Side-chain recognition between a minibinder and a bacterial host attachment protein

The target is a bacterial host attachment protein, possibly a single domain of it, and the binder is a helical miniprotein of 83 residues. All structures and binding effects described here are computed, not measured.

Target sequence: MKKAGIWIDSQKAWIYTLENSDEEFEQVISEVEDTRVGGGYGGATPYGPQVANPDDKIMNRRDHQFNRFFENVSNKLKGTNEVLIEGPAEAKIGLMKFIKELSALRDVQLEMRTADKLTENQFRAEVKDYFDKK

Starting design: DFFKIIIILDELFHNAIYKGDHDDFKDFLEKLKKSADITKEIKDQIDKVIDSFDDYIKNGGAKDYKDKLQKALNQLIVLLIRQ

Predicted complex (target, then binder):
Amino acid sequence: MKKAGIWIDSQKAWIYTLENSDEEFEQVISEVEDTRVGGGYGGATPYGPQVANPDDKIMNRRDHQFNRFFENVSNKLKGTNEVLIEGPAEAKIGLMKFIKELSALRDVQLEMRTADKLTENQFRAEVKDYFDKK
Amino acid sequence: DFFKIIIILDELFHNAIYKGDHDDFKDFLEKLKKSADITKEIKDQIDKVIDSFDDYIKNGGAKDYKDKLQKALNQLIVLLIRQ
Repeated sequence: MKKAGIWIDSQKAWIYTLENSDEEFEQVISEVEDTRVGGGYGGATPYGPQVANPDDKIMNRRDHQFNRFFENVSNKLKGTNEVLIEGPAEAKIGLMKFIKELSALRDVQLEMRTADKLTENQFRAEVKDYFDKK
Repeated sequence: DFFKIIIILDELFHNAIYKGDHDDFKDFLEKLKKSADITKEIKDQIDKVIDSFDDYIKNGGAKDYKDKLQKALNQLIVLLIRQ
């Protein structure tokens, strides 16, 4: 049986796959835009201080970027029977929701854990510990 | 909107486990349990999360109790997401 652990935030995902004695580590880089202070929009109108709500445009682009990111991660999970998703913030919740809506992965046993920042070695150890206790 | 509720719940849990802000997590769960919009199944799972959190605290944050609490919280989140 193929098992996978995923550590995910808005910038990257680590995918650690266990199948019998085989282990594989992969990284998926997110193209989701970093929310920086002073977001660099110099297009203020000459007629007033009020502008269209620029946050909606940024949020729609970020939503598309997140969906592409989650799709790229989910494509790595083909043939996986059990998945553990870890992360420090909301990206893990978004990925979990995305996977549950995929027909190809509808039968995957999926669990989520809240985690603080991990090194790659700590992540690998947590994934092995999780699946060894199941 | 259950998605926003789940994000807040996860944030408060993170703060409770890693920053010691225990009261906010339990207070949010108690408020959620009193909502008219949730099922009995969700209310019962909230009670299990609260009980598991109390056990975690009583046992000094020991790993076995943390793991049990994480599983209880995961089940609550699954119930909130369901479609």

The starting design presents helices 1 and 4 to a site made of a target strand, neighbouring helices and loops. On binder helix 1, Phe3, Ile6 and Ile7 cover a target helix bearing Glu90, Ile93 and Lys97, and Asp10 pairs with target Lys92. Binder Phe13, His14 and Tyr18 follow the target from Thr114 into the loop at Ala115 and Asp116. Helix 4 runs beside the target strand, with binder Gln70 and Asn74 hydrogen bonded to its backbone and binder Lys63, Asp67 and Lys71 forming salt bridges.

Each candidate makes replacements in the template, the best binder so far, and is compared with it.

(1) The combination p.Ile6Val, p.Asp67Ala, p.Lys71Glu and p.Asn74Val is expected to reduce affinity. No reliable bound arrangement emerges. The replacements shorten the side chain against target Ile93, remove the charge paired with target Arg113 and Lys133, put an acid opposite target Glu111, and delete the amide bonded to the backbone of target Met112. Any of these could contribute.

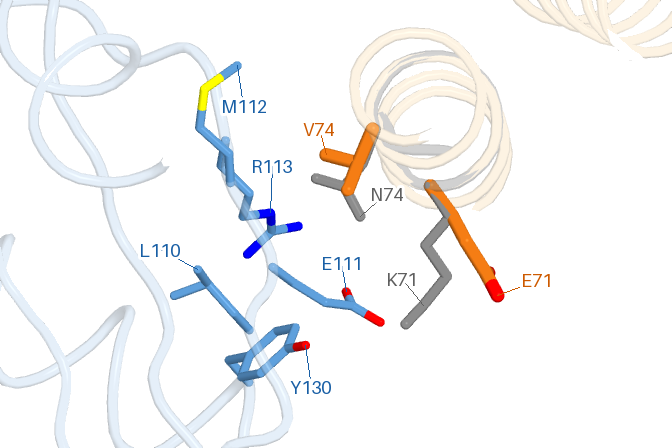
Replacements p.Asn74Val and p.Lys71Glu, laid onto the template's pose near target Glu111, Met112 and Arg113, with old side chains gray, new ones orange and target residues blue. These views use one predicted model apiece and draw its polar contacts as dashes; only those that persist from model to model count as bonds in the text.

(2) With p.Asp64Glu, affinity is expected to stay about the same. Binder Asp64, on helix 4, only grazes target Lys133, and glutamate finds no lasting partner. Salt bridges from binder Lys63, Asp67 and Lys71 to target Asp129, Arg113 and Glu111 also disappear, suggesting that these pairs contribute little, as is common for charges exposed to water.

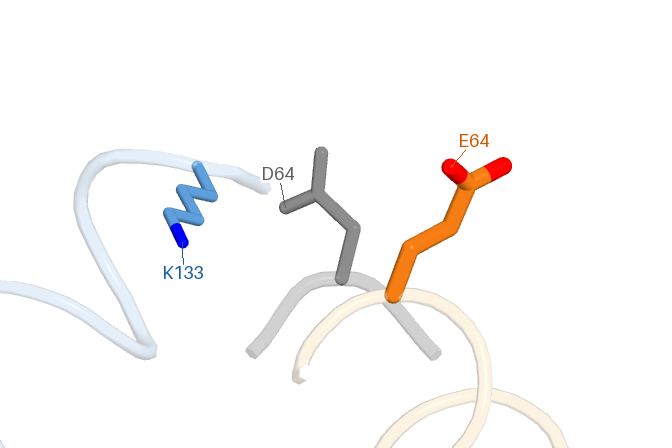
Replacement p.Asp64Glu beside target Lys133.

(3) The replacement p.Val78Leu is expected to leave affinity essentially unchanged. Valine at this helix 4 position makes no persistent contact, and the longer leucine just reaches target Met96, probably burying too little surface to matter.

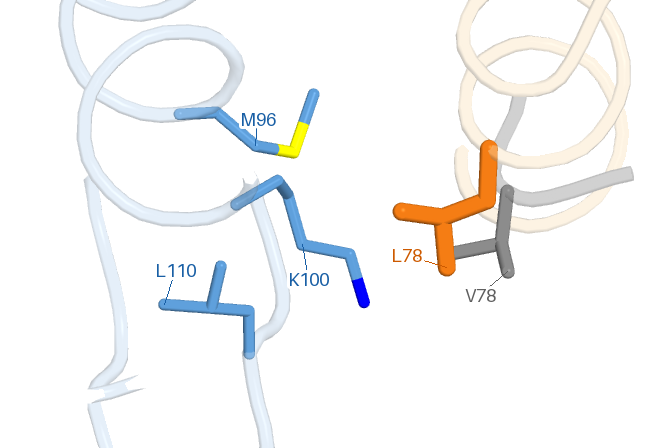
Replacement p.Val78Leu near target Met96, Lys100 and Leu110.

(4) Introducing p.Asp10Thr is expected to reduce affinity greatly. The complex can no longer be modelled with confidence. In the template, binder Asp10 forms a salt bridge with target Lys92, rests against Ile93 and hydrogen bonds to Thr114, linking the target's helix and strand. Threonine remains polar but has no charge, which plausibly explains the loss.

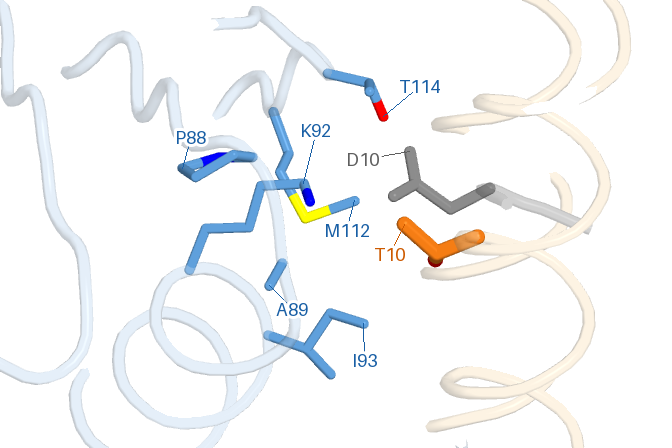
Replacement p.Asp10Thr among target Lys92, Ile93 and Thr114.

(5) Together, p.Ile6Glu, p.Tyr18Phe, p.Gln70Leu and p.Ile81Val are expected to reduce affinity sharply. The binder's placement becomes uncertain. Glu6 brings a charge to a position facing nonpolar target Ile93, and Leu70 cannot reproduce glutamine's bond to the backbone of target Thr114. Binder position 18 also loses its hydroxyl, and marginal position 81 shrinks. These effects cannot be separated.

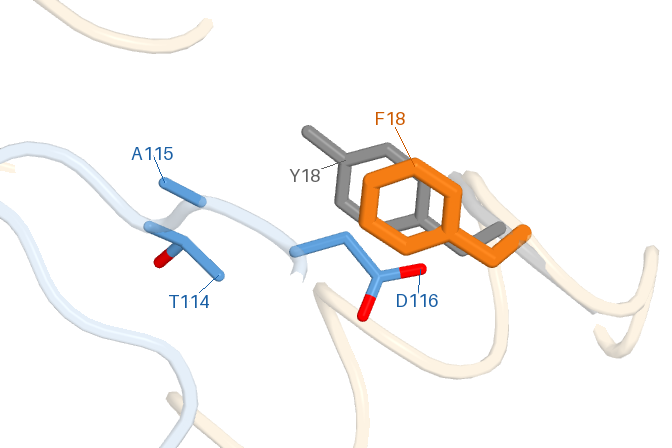
Replacement p.Tyr18Phe, laid onto the template's pose near target Thr114, Ala115 and Asp116.

(6) The pair p.Asp10Gly and p.His14Tyr is expected to reduce affinity greatly. No dependable pose is found. Glycine removes the carboxylate paired with target Lys92 and tends to destabilize helices, while tyrosine puts a larger ring where histidine meets target Thr114. Given candidate 4, the change at binder position 10 may suffice, so Tyr14 cannot be judged.

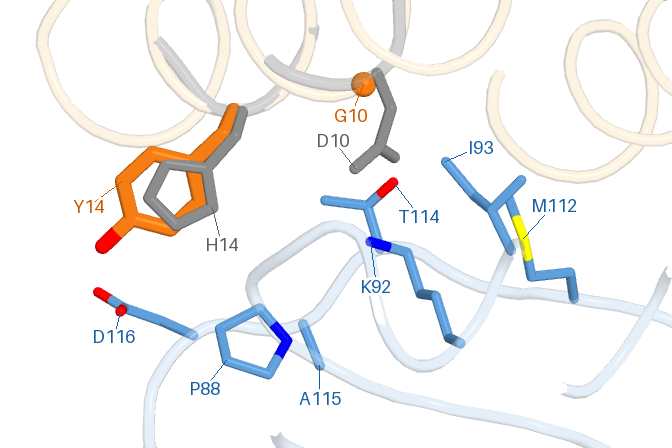
Replacements p.Asp10Gly and p.His14Tyr, laid onto the template's pose near target Lys92, Thr114 and Asp116.

(7) For p.Asp10Leu, the change is expected to reduce affinity by a wide margin. The binder lacks a well-defined position. Leucine resembles aspartate in shape and could in principle touch target Ile93, but it offers nothing to target Lys92 or the Thr114 hydroxyl. Filling the space appears insufficient.

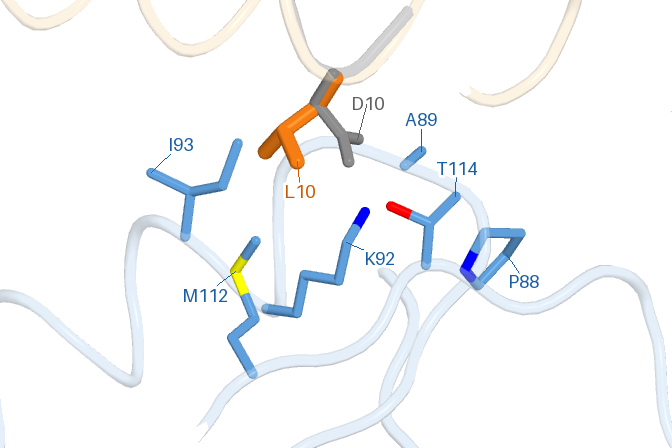
Replacement p.Asp10Leu, laid onto the template's pose near target Lys92, Ile93 and Thr114.

(8) The replacement p.Ile7Val is expected to have little effect on affinity. Valine, one carbon smaller, still lies against target Glu90. Binder Phe3 loses contact with target Lys97, and binder Lys63 with target Asp129, without evident cost. The starting design remains the template.

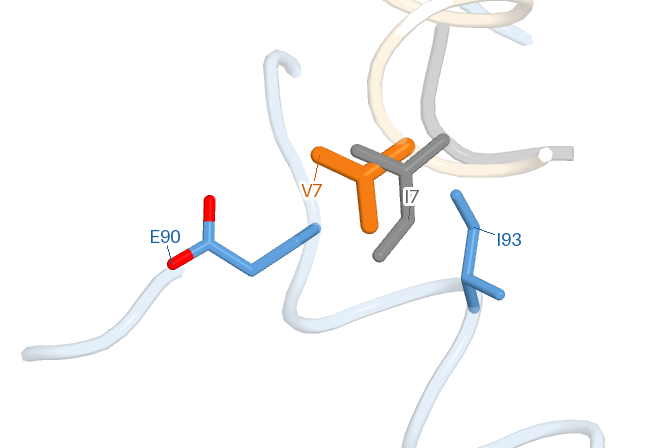
Replacement p.Ile7Val beside target Glu90 and Ile93.

(9) Reversing a charge with p.Asp10Lys is expected to reduce affinity greatly. No credible complex results. A positive side chain takes the place of the partner of target Lys92. Repulsion may add to the damage, but neutral replacements fare similarly, so the missing carboxylate is the simpler explanation.

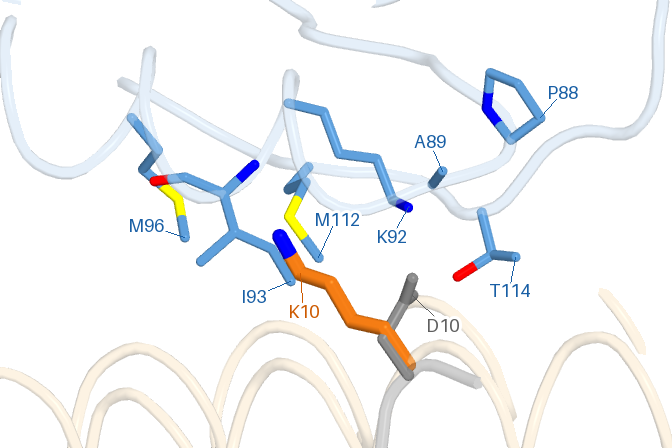
Replacement p.Asp10Lys, laid onto the template's pose near target Lys92, Ile93 and Thr114.

(10) A candidate with p.Phe3His and p.Asp10Tyr is expected to reduce affinity severely. Its pose is unresolved. Histidine offers a smaller, more polar ring to target Ile93 and Lys97, while tyrosine puts a bulky neutral group beside target Lys92. Since the binder again lacks Asp10, little can be inferred about His3.

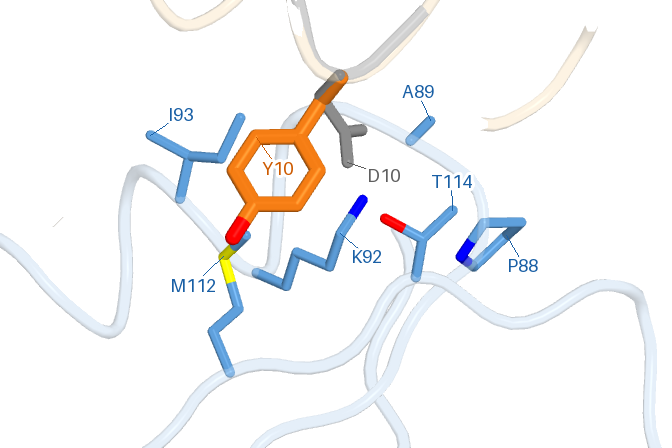
Replacement p.Asp10Tyr, laid onto the template's pose near target Lys92, Ile93 and Thr114.

(11) The set p.Ile6Met, p.Asp64Tyr, p.Lys71Tyr and p.Asn74Leu is expected to reduce affinity greatly. New contacts cannot be assigned with confidence. Helix 4 trades its salt bridge to target Glu111 and its bond to the Met112 backbone for largely nonpolar groups, and gains a ring near target Lys133. The side chain against target Ile93 also becomes more flexible. No single cause can be identified.

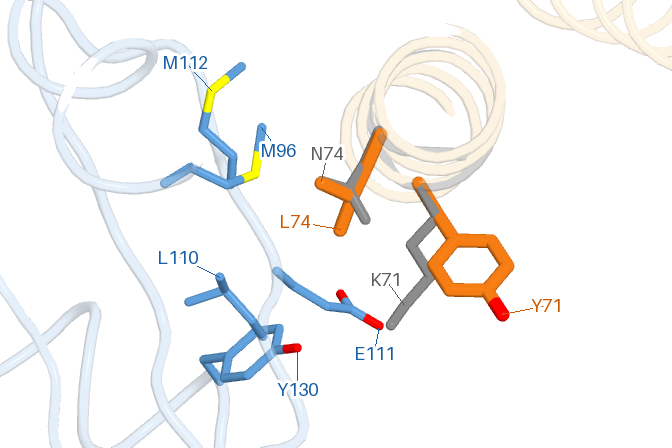
Replacements p.Asn74Leu and p.Lys71Tyr, laid onto the template's pose near target Leu110, Glu111 and Met112.

(12) Combining p.Phe3Trp and p.Ile7Val is expected to enhance affinity greatly. This candidate becomes the template. Binder Trp3 lies on target Ile93, no longer reaching Lys97, and Val7 stays against target Glu90. Binder Asn74 gains contacts with target Glu111 and Met112, and binder Ile81 meets target Lys97. The Asp10 bond to target Thr114 and the salt bridges to target Asp129 and Arg113 are lost. Because Val7 alone changes little, the broader tryptophan ring probably drives the gain, although it may need the smaller neighbour.

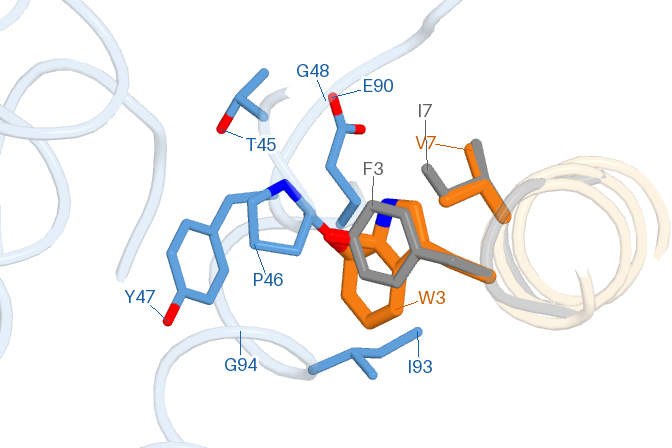
Replacements p.Phe3Trp and p.Ile7Val, with the old binder laid onto the new pose near target Tyr47, Glu90 and Ile93.

(13) The pair p.Ile6Glu and p.Tyr18Leu is expected to reduce affinity sharply. The binding mode becomes doubtful. As in candidate 5, an acid replaces the isoleucine against target Ile93, and leucine removes the flat ring covering target Thr114, Ala115 and Asp116. Either could be responsible.

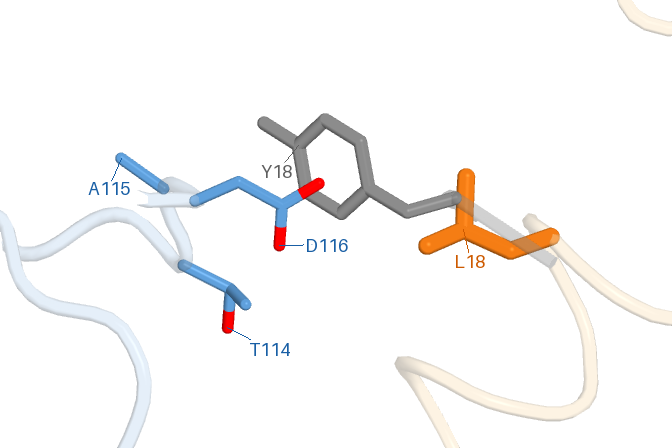
Replacement p.Tyr18Leu beside target Thr114, Ala115 and Asp116.

(14) On its own, p.Asn74Phe is expected to enhance affinity. It joins the template. Asparagine's hydrogen bonds to target Glu111 and the Met112 backbone give way to a ring lying against target Met96, Leu110, Glu111 and Met112. The binder shifts, bringing Trp3 onto target Met96 and Lys97 and Val7 onto target Ile93, while Ile81 leaves target Lys97. Covering this largely nonpolar patch seems to outweigh the lost bonds. The smaller valine and leucine appeared here only alongside other changes, so they offer no clean comparison.

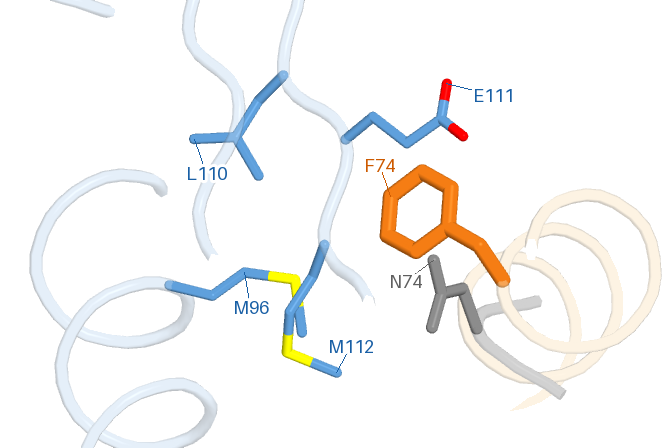
Replacement p.Asn74Phe among target Met96, Leu110, Glu111 and Met112.

(15) With p.Ile5Thr, p.Asn15Gly, p.Ile46Thr and p.Ile77Leu, affinity is expected to remain similar. The first three positions do not engage the target. Binder Ile77 brushes target Met96 and Met112, whereas leucine brushes only Met112. Binder His14 gains a hydrogen bond to target Asp116 without net benefit, and the template is unchanged.

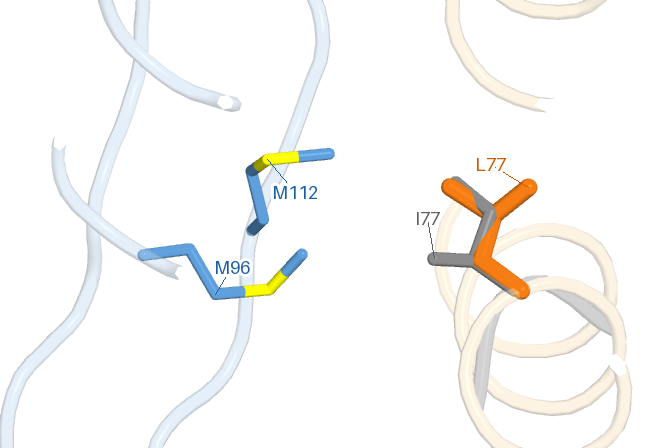
Replacement p.Ile77Leu near target Met96 and Met112.

(16) Together, p.Val7Leu and p.Phe13Gln are expected to reduce affinity greatly. No trustworthy pose remains. Leucine is larger and differently branched than the valine against target Ile93, and glutamine removes the ring resting on target Thr114. Crowding, lost nonpolar contact or both may be involved.

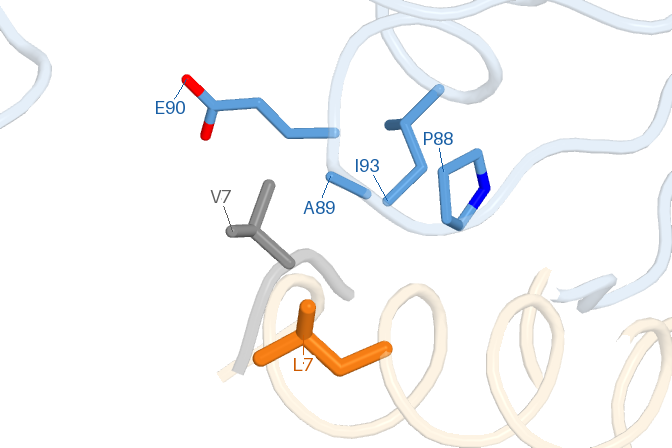
Replacement p.Val7Leu, laid onto the template's pose near target Glu90 and Ile93.

(17) The single replacement p.Tyr18Asn is expected to reduce affinity. Tyrosine covers target Ala115 and Asp116 and bonds to the Asp116 backbone. Asparagine still hydrogen bonds to that residue, as binder His14 now does too, but no longer covers the loop. The ring's surface therefore appears more valuable than these polar contacts.

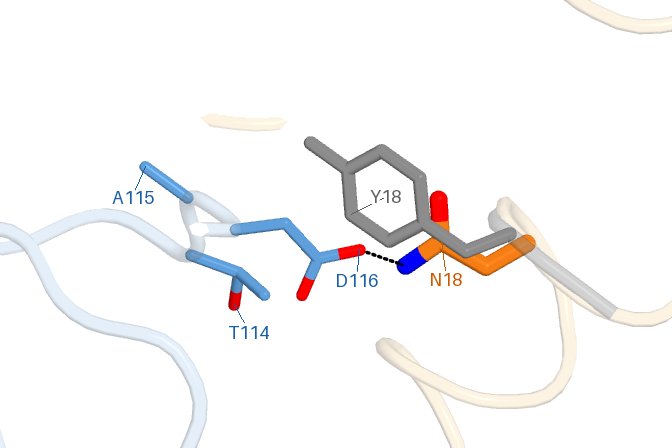
Replacement p.Tyr18Asn beside target Thr114, Ala115 and Asp116.

(18) The combination p.Ile6Met, p.Glu11Arg, p.Leu73Val and p.Ile81Asn is expected to enhance affinity. All four enter the template. Binder Asn81 hydrogen bonds to target Lys97, where isoleucine only skimmed Met96 and Lys100. Binder Met6 touches target Ile93 more lightly than isoleucine did, and positions 11 and 73 remain out of contact. Binder Trp3 exchanges target Met96 for Glu90, and Val7 leaves target Ile93. Binder His14 meets target Asp116 and bonds to Thr114, while Asp10 loses its bond there. An amide plausibly suits the lysine-lined edge, but no replacement can be credited individually.

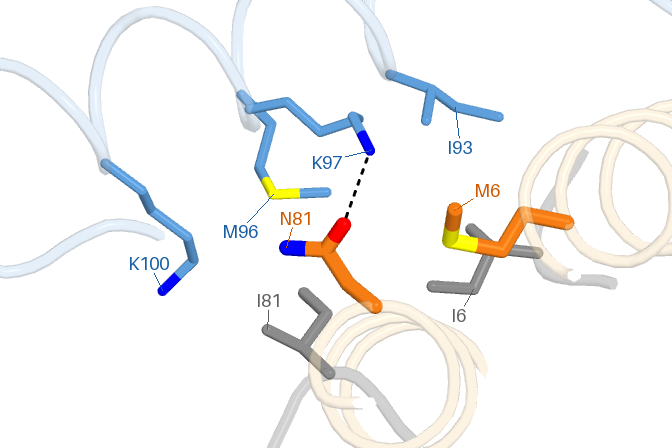
Replacements p.Ile81Asn and p.Ile6Met near target Ile93, Met96, Lys97 and Lys100.

(19) The set p.Lys4Asn, p.Lys19Gly, p.Thr39Asn and p.Ile46Thr is expected to leave affinity about the same. These positions, in helix 1, a loop and helix 3, have no stable contact with the target before or after. The template stands.

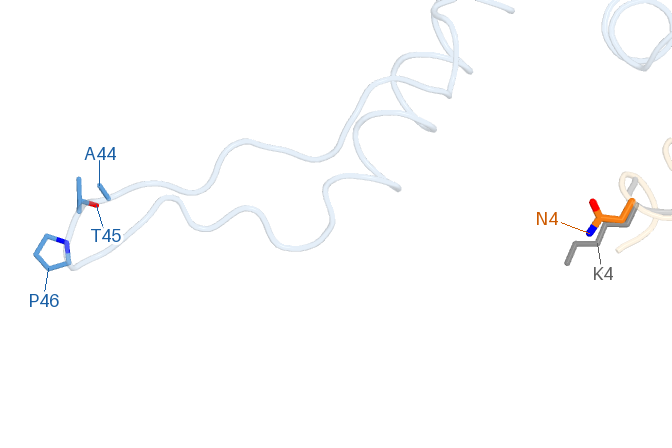
Replacement p.Lys4Asn near target Ala44, Thr45 and Pro46.

The best design is candidate 18, which carries p.Phe3Trp, p.Ile6Met, p.Ile7Val, p.Glu11Arg, p.Leu73Val, p.Asn74Phe and p.Ile81Asn. Its interface is modelled with confidence, and its predicted affinity is far above that of the starting design.

Final design: DFWKIMVILDRLFHNAIYKGDHDDFKDFLEKLKKSADITKEIKDQIDKVIDSFDDYIKNGGAKDYKDKLQKAVFQLIVLLNRQ

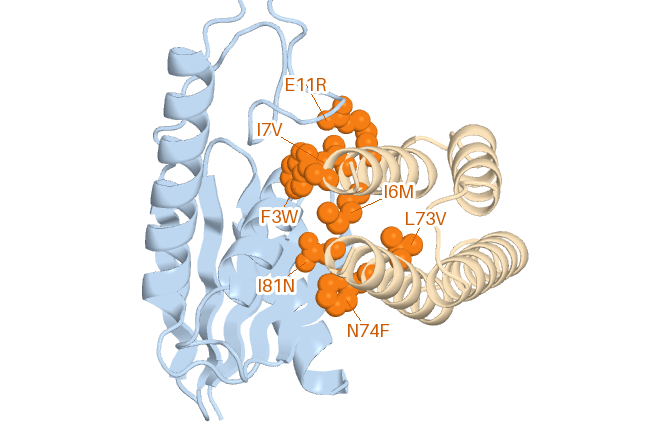
The final complex, with the target pale blue, the binder pale orange and side chains that differ from the start as orange spheres.

The predictions favor a binder that holds one charged anchor amid aromatic contacts. The anchor is Asp10, paired with target Lys92: every candidate replacing it suffers a large predicted loss, although glutamate is untested. Around it, the models prefer tryptophan at binder position 3 over target Ile93, accompanied by a compact valine at 7, phenylalanine at 74 against target Leu110 and Met112, and tyrosine at 18 over the Ala115 and Asp116 loop.

With less direct evidence, they favor keeping binder Phe13, His14 and Gln70 around target Thr114, a nonpolar residue at 6, and an amide at 81 facing target Lys97. The outer salt bridges of helix 4 and the positions away from the interface appear to offer little. The changes to avoid are removing the acid at 10, trading the ring at 18 for a small polar group and, more tentatively, placing a charge at 6 or combining a larger residue at 7 with loss of the ring at 13.